# Designing a minibinder against a Ruminococcus Mor domain

A surface that mixes leucine, valine and phenylalanine with glutamine, lysine and arginine poses a problem of balance. A binder must cover nonpolar groups without stranding nearby polar ones, which give up water when buried. Here a 75-residue minibinder faces such a site on a Mor transcription activator domain-containing protein from Ruminococcus.

Target sequence: MTEQDKKYIEALEENAKILFADSDFYDVIETIGAEYAYKLAKCFSGGYIYIPKLETIQRAQRDKDIFYEVQQGRSYKNIAKKYGLSTRSVQGIVKKTLENLADRRKTEV

Starting binder: NFPSSFSSEGLRAFRRLAKRAIDLIIRLMGDGGDEVPKSKIRSIISELEDFKRKTSDPFQIAGFEILISMLKRKL

Computed backbone of the complex, before any changes:
């Protein structure tokens, strides 16, 4: 973080209400603070981003947790009960995760 | 020095073995998994370990270590 960035962050913090009172960006500043709001603006400058539904993020975490428990040798039937899923759904999650681990697309970039 | 780990043929061999190991793991998790002979599980593990010894690609090594670990839990 540069000294110039620190000055801009301080100015944003002091002037956020004046600059952005009627903007969703003011709500972003109030939610995550001026420093991280500045980083968003620097990264996406004048752009548009879609914020996914929280349920989408929670499912991604659930799938990682399920795979970890399978790797530890826990019964997939008990895992299914714990997460309120069918055993077929747990198997599908495991298969997809293993296929992604074997997928070479990330190493090709 | 084993060029197949970096060739198109080496990559295809890696993918075919990975697919066979994944399909076996999924079968072991499903109905009828108890019917899979342990000798078949040991055979796939041996193939994975042989391939792992021949490659210097860290991605292939790490991926096969995961598959081997999961298969060993079914022995």
């Amino acid at each position: 973080m540069t000294e110039q960035d620190k000055k801009y962050i301080e100015a944003l913090e002091e002037n956020a209400k004046i600059l952005f009172a009627d903007s969703d960006f003011y709500d972003v500043i109030e939610t995550i603070g001026a420093e991280y709001a500045y980083k968003l603006a620097k990264c996406f400058s004048g752009g548009y981003i879609y914020i996914p539904k929280l349920e989408t993020i929670q499912r991604a975490q659930r799938d990682k947790d399920i795979f970890y428990e399978v790797q530890q040798g826990r019964s997939y039937k008990n895992i299914a009960k714990k997460y309120g899923l069918s055993t077929r759904s747990v198997q599908g999650i495991v298969k997809k995760t293993l296929e992604n681990l074997a997928d070479r697309r990330k190493t090709e970039v | 020095n084993f060029p197949s780990s970096f060739s198109s043929e080496g990559l295809r061999a890696f993918r075919r073995l990975a697919k066979r190991a994944i399909d076996l793991i999924i079968r072991l998790m499903g109905d009828g998994g108890d019917e899979v002979p342990k000798s078949k599980i040991r055979s796939i593990i041996s193939e994975l370990e042989d391939f792992k010894r021949k490659t210097s690609d860290p991605f292939q090594i790490a991926g096969f270590e995961i598959l081997i670990s999961m298969l060993k839990r079914k022995l």

All structures and binding effects described here are computed predictions, not measurements.

Initially, binder helix 2 lays I22, I25, I26 and M29 along the target's Q91 to E99 stretch. From helix 4, F59 meets target R104, M70 covers target F67 and L98, and R73 reaches target Q71. Mutations always refer to the binder. Each variant is built from the running best and compared with it.

## F14Y and G30D

This pair is predicted to be neutral, so the starting design stays. In helix 2, F14 only grazes target A102, whereas tyrosine's hydroxyl allows a hydrogen bond to that residue's backbone. Loop residue 30 brushes target Q91 before and after. The new bond brings no evident net gain.

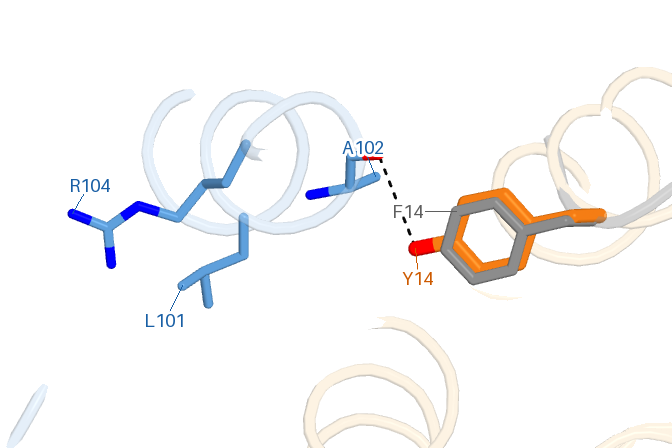
F14Y near target L101, A102 and R104, with the old side chain gray, the new one orange and target residues blue. These views use one predicted model apiece and draw its polar contacts as dashes; the text follows the consensus of the predictions, so the two can differ.

## D23G and R73E

By the model, this variant is less likely to bind, and it is dropped. It has no reliable placement on the target. Glutamate cannot donate the hydrogen bond that R73 makes to the target Q71 backbone. Glycine, replacing an aspartate that skims target K95, may also loosen helix 2.

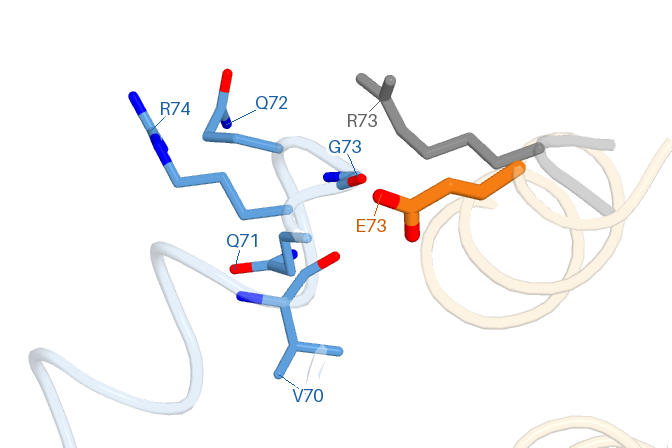
R73E, overlaid on the earlier design's pose, beside target Q71, Q72 and G73.

## I26Y and D57E

These mutations are predicted to be deleterious and are not kept. The model cannot settle on a bound arrangement. I26 rests against target K95, while loop residue D57 has no consistent partner, so a poorly fitting aromatic ring at 26 is the more plausible cause.

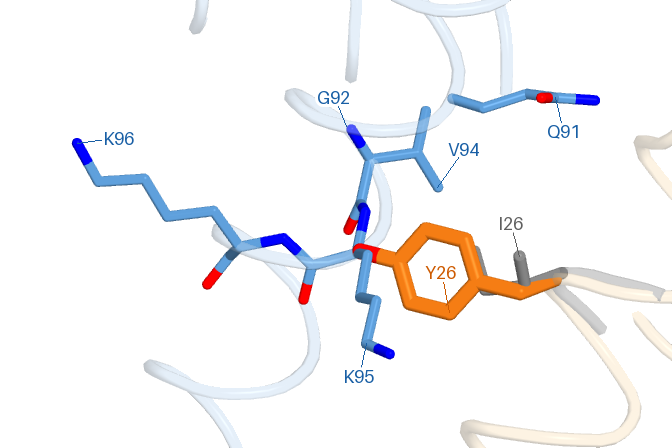
I26Y, overlaid on the earlier design's pose, near target Q91, V94 and K95.

## F14Y and F59Q

The combination is predicted to be beneficial and becomes the running best. Y14, like F14, just reaches target A102. The F59 ring lies against target R104, whereas glutamine lightly touches R104 and E108. A polar amide may suit these charged neighbors, but the sparse contacts do not explain the gain.

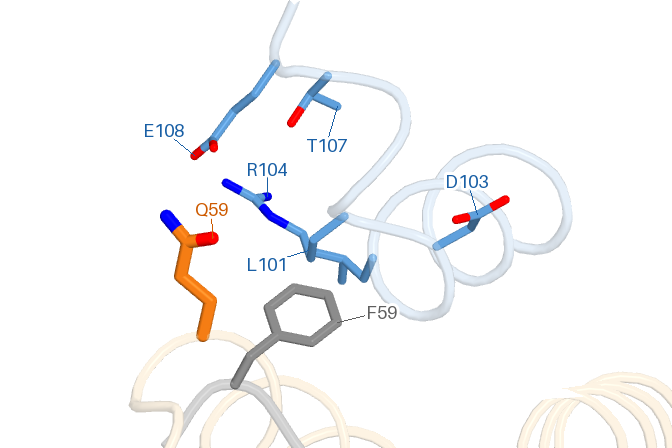
F59Q near target L101, R104 and E108.

## Y14G and M70G

This variant is far less likely to bind, by the model, and is discarded. No dependable pose emerges. M70 covers the nonpolar target residues F67 and L98, and Y14 grazes target A102. The glycines remove both side chains and may destabilize both helices.

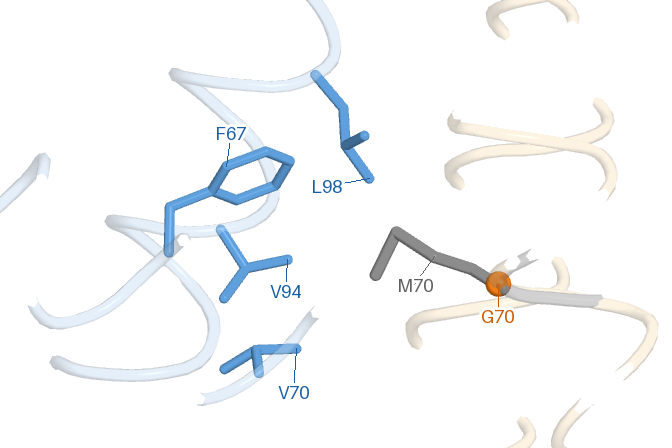
M70G, overlaid on the earlier design's pose, facing target F67, V70 and L98.

## R15E and I66T

The predicted effect is neutral, leaving the running best unchanged. Glutamate at 15, in helix 2, loses arginine's faint contact with target R105. In helix 4, threonine preserves the contact of I66 with target F67 and adds target L101. Its branched shape may let it stand in for isoleucine.

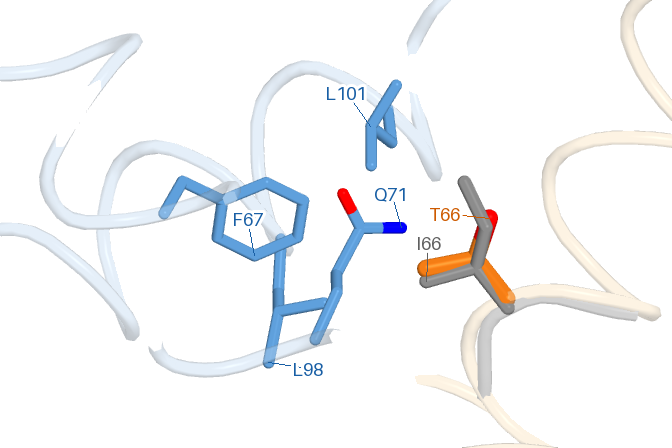
I66T beside target F67, L98 and L101.

## G10D and R73L

This pair is also predicted to be neutral and is set aside. Residue 10 has no regular target contact in either form. Leucine gives up arginine's hydrogen bond to target Q71 but still lies against target G73, and binder M70 loses touch with target L98. The hydrogen bond appears dispensable here.

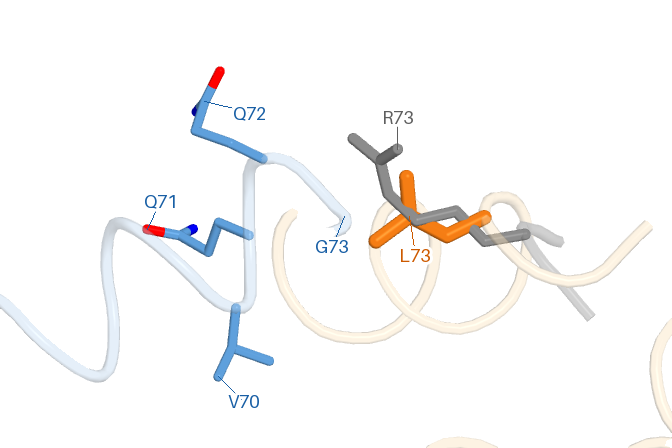
R73L near target Q71, Q72 and G73.

## Q59N and R73K

Although conservative, these mutations are predicted to be deleterious, and neither is retained. N59 sits more closely against target R104 than Q59 does. K73 keeps the bond to the target Q71 backbone but leaves Q72 and G73. Binder M29 also loses its backbone bond to target Y76 and its packing on Q91 and V94, suggesting a wider shift in fit.

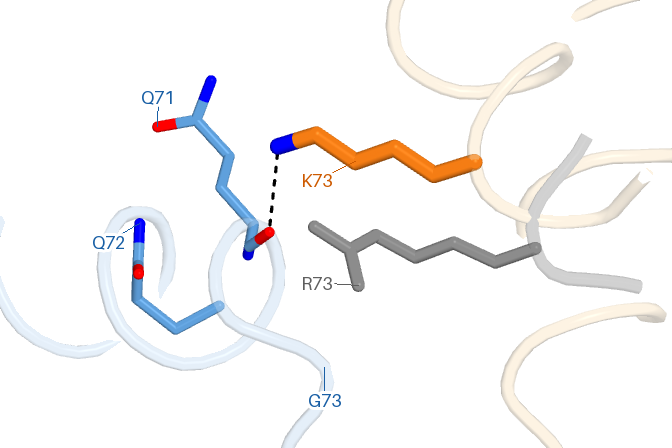
R73K beside target Q71, Q72 and G73.

## Y14R and Q59M

The model finds this variant about as likely to bind, so the running best stands. Where Y14 makes only glancing contact, R14 hydrogen-bonds to the target A102 backbone and forms a salt bridge with target D103. M59 settles against target R104. Exposed charge pairs compete with water, which may explain why these additions earn so little.

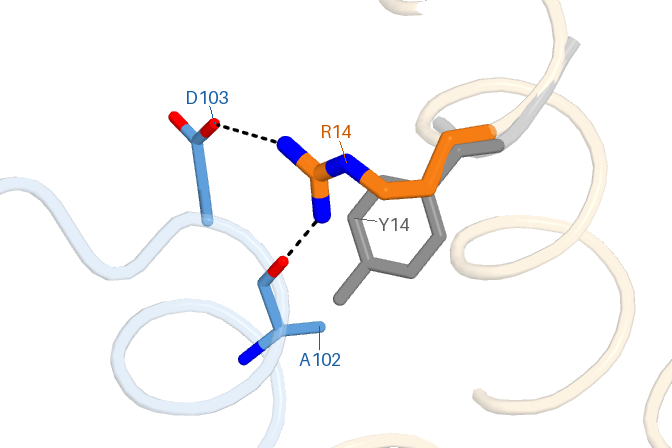
Y14R near target A102 and D103.

## I26M and G63A

These mutations are predicted to be beneficial, and both carry forward. I26 contacts target V94 and K95, while the longer, unbranched methionine spans Q91 and K95, perhaps following their hydrocarbon stems. Alanine at 63 adds a light contact with target L101 and may steady helix 4. Either change could supply the gain.

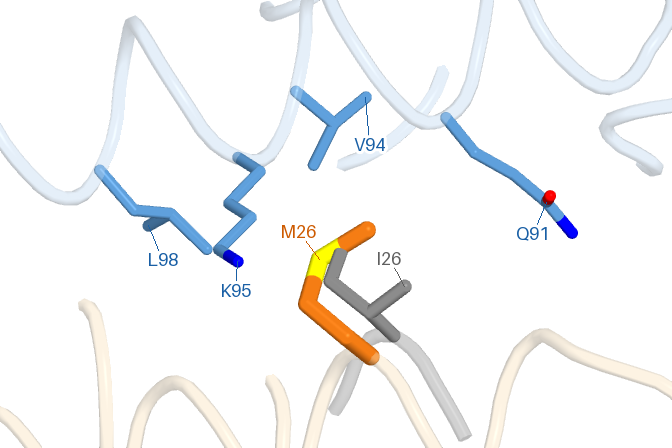
I26M among target Q91, V94, K95 and L98.

## Y14V and M26N

The pair is predicted to be strongly deleterious and is rejected. Its position on the target is uncertain. Valine cannot make the hydrogen bond that Y14 now forms with the target A102 backbone. Asparagine is shorter and more polar than methionine, and probably covers target Q91 and K95 poorly.

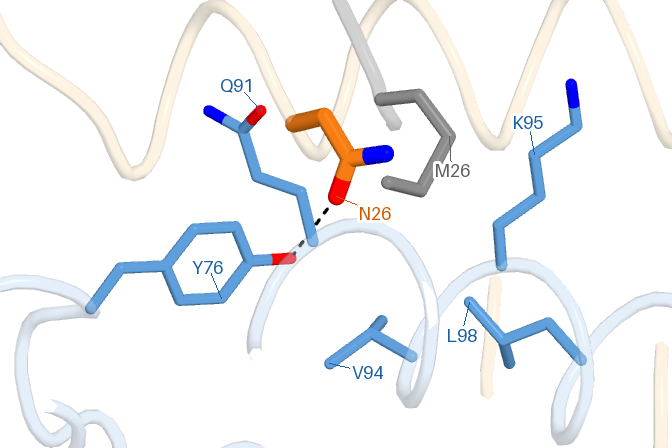
M26N near target Q91, V94 and K95.

## I66T and M70A

By the model, binding becomes much less likely, and the running best is retained. No convincing complex forms. I66 contacts target L101, and M70 bridges target F67 and L98. Because I66T is tolerated in an earlier variant, suspicion falls on alanine being too short to cover this nonpolar patch.

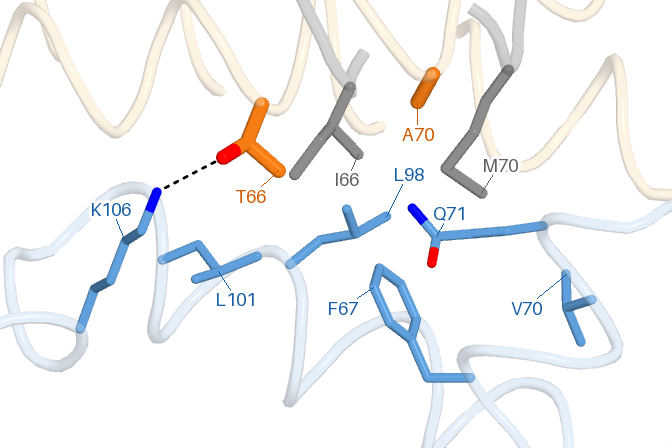
I66T and M70A facing target F67, L98 and L101.

## Q60M and A62H

This variant is more likely to bind, by the model, and becomes the running best. Neither original helix 4 residue engages the target consistently. M60 now lies against target R104, and H62 brushes target L101. Methionine can pack along an arginine side chain, so extending the interface here may account for the improvement.

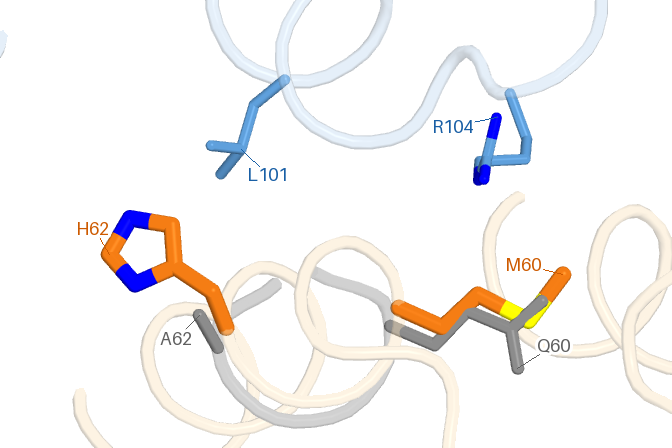
Q60M and A62H near target L101 and R104.

## R73L and K74H

Together these are predicted to be beneficial, and both are kept. Leucine trades arginine's hydrogen bonds to the target Q71 and Q72 backbone for packing on Q71 and G73. H74 just reaches target Y76, which K74 does not. Since R73L is neutral alongside G10D, the gain may depend on histidine or on the intervening mutations.

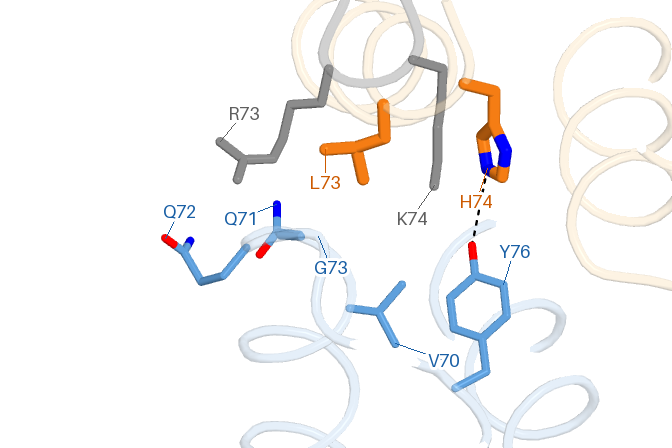
R73L and K74H near target Q71, G73 and Y76.

## Y14R and L73F

A large deleterious effect is predicted, and the variant is discarded. R14 loses tyrosine's hydrogen bond to target A102 and only skims A102 and R104. Binder L11 and R15 also lose their hold on target R104. F73 adds target Q72 to leucine's contacts, but its bulk may shift the binder. Y14R is tolerated earlier with Q59M, so its effect may depend on context.

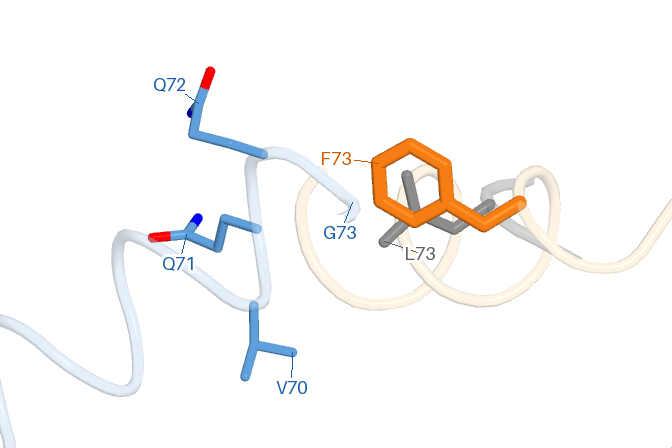
L73F beside target Q71, Q72 and G73.

## M29S and L73N

This pair is predicted to be neutral and is not adopted. Serine gives up methionine's packing on target Q91 and V94 but keeps the Y76 contact and the backbone hydrogen bond to Q91. N73 replaces leucine's packing with a hydrogen bond to the target Q71 backbone. Both positions appear able to accept small polar residues, at least together.

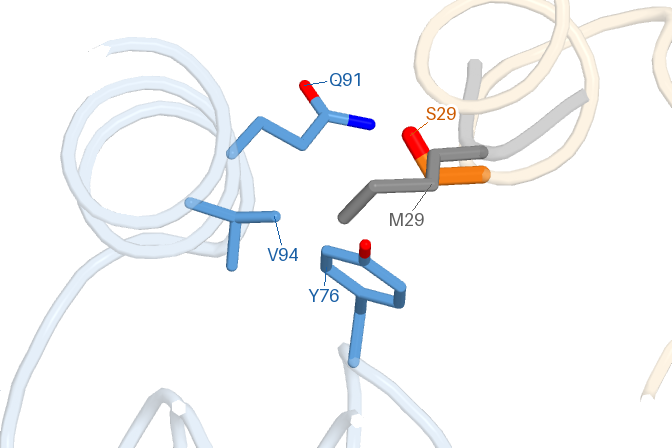
M29S near target Y76, Q91 and V94.

## The resulting design

The best design overall carries F14Y, I26M, F59Q, Q60M, A62H, G63A, R73L and K74H. It is predicted to be far more likely to bind than the starting design, and its interface is modelled with confidence.

Final binder: NFPSSFSSEGLRAYRRLAKRAIDLIMRLMGDGGDEVPKSKIRSIISELEDFKRKTSDPQMIHAFEILISMLKLHL

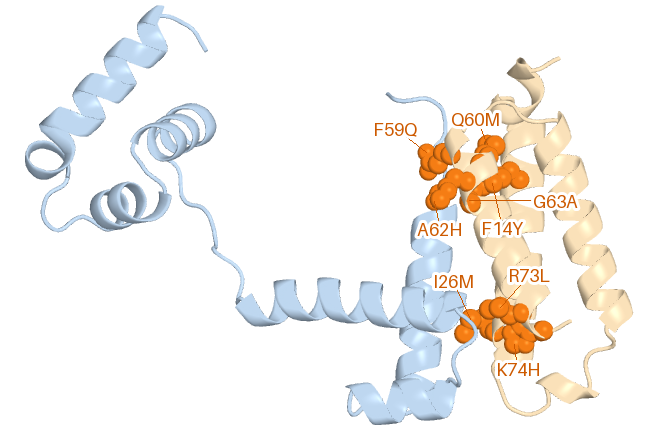
The final complex, with the target pale blue, the binder pale orange and side chains that differ from the start as orange spheres.

## What this target wants from a binder

The predictions favor a nonpolar center over target F67, L98 and L101, supplied by binder I22, I25, A63, I66 and M70. Position 70 appears to need a long hydrophobic side chain, whereas 66 can accept threonine. At 26, flexible methionine is favored against target Q91 and K95.

Around target R104, the favored arrangement mixes packing with polar bonds. Binder F6, L11, Y14 and M60 pack against it, Q59 hydrogen-bonds to it, R15 bonds to its backbone, and D57 supplies a salt bridge. Y14 also bonds to the target A102 backbone. At the other end, binder 73 accommodates leucine, arginine or asparagine near target Q71.

The predictions discourage shrinking 14 or 70, placing tyrosine or asparagine at 26, and placing glutamate, lysine or phenylalanine at 73. Each warning comes from paired mutations, so individual blame remains an inference. An extra hydrogen bond or salt bridge does not by itself ensure better predicted binding.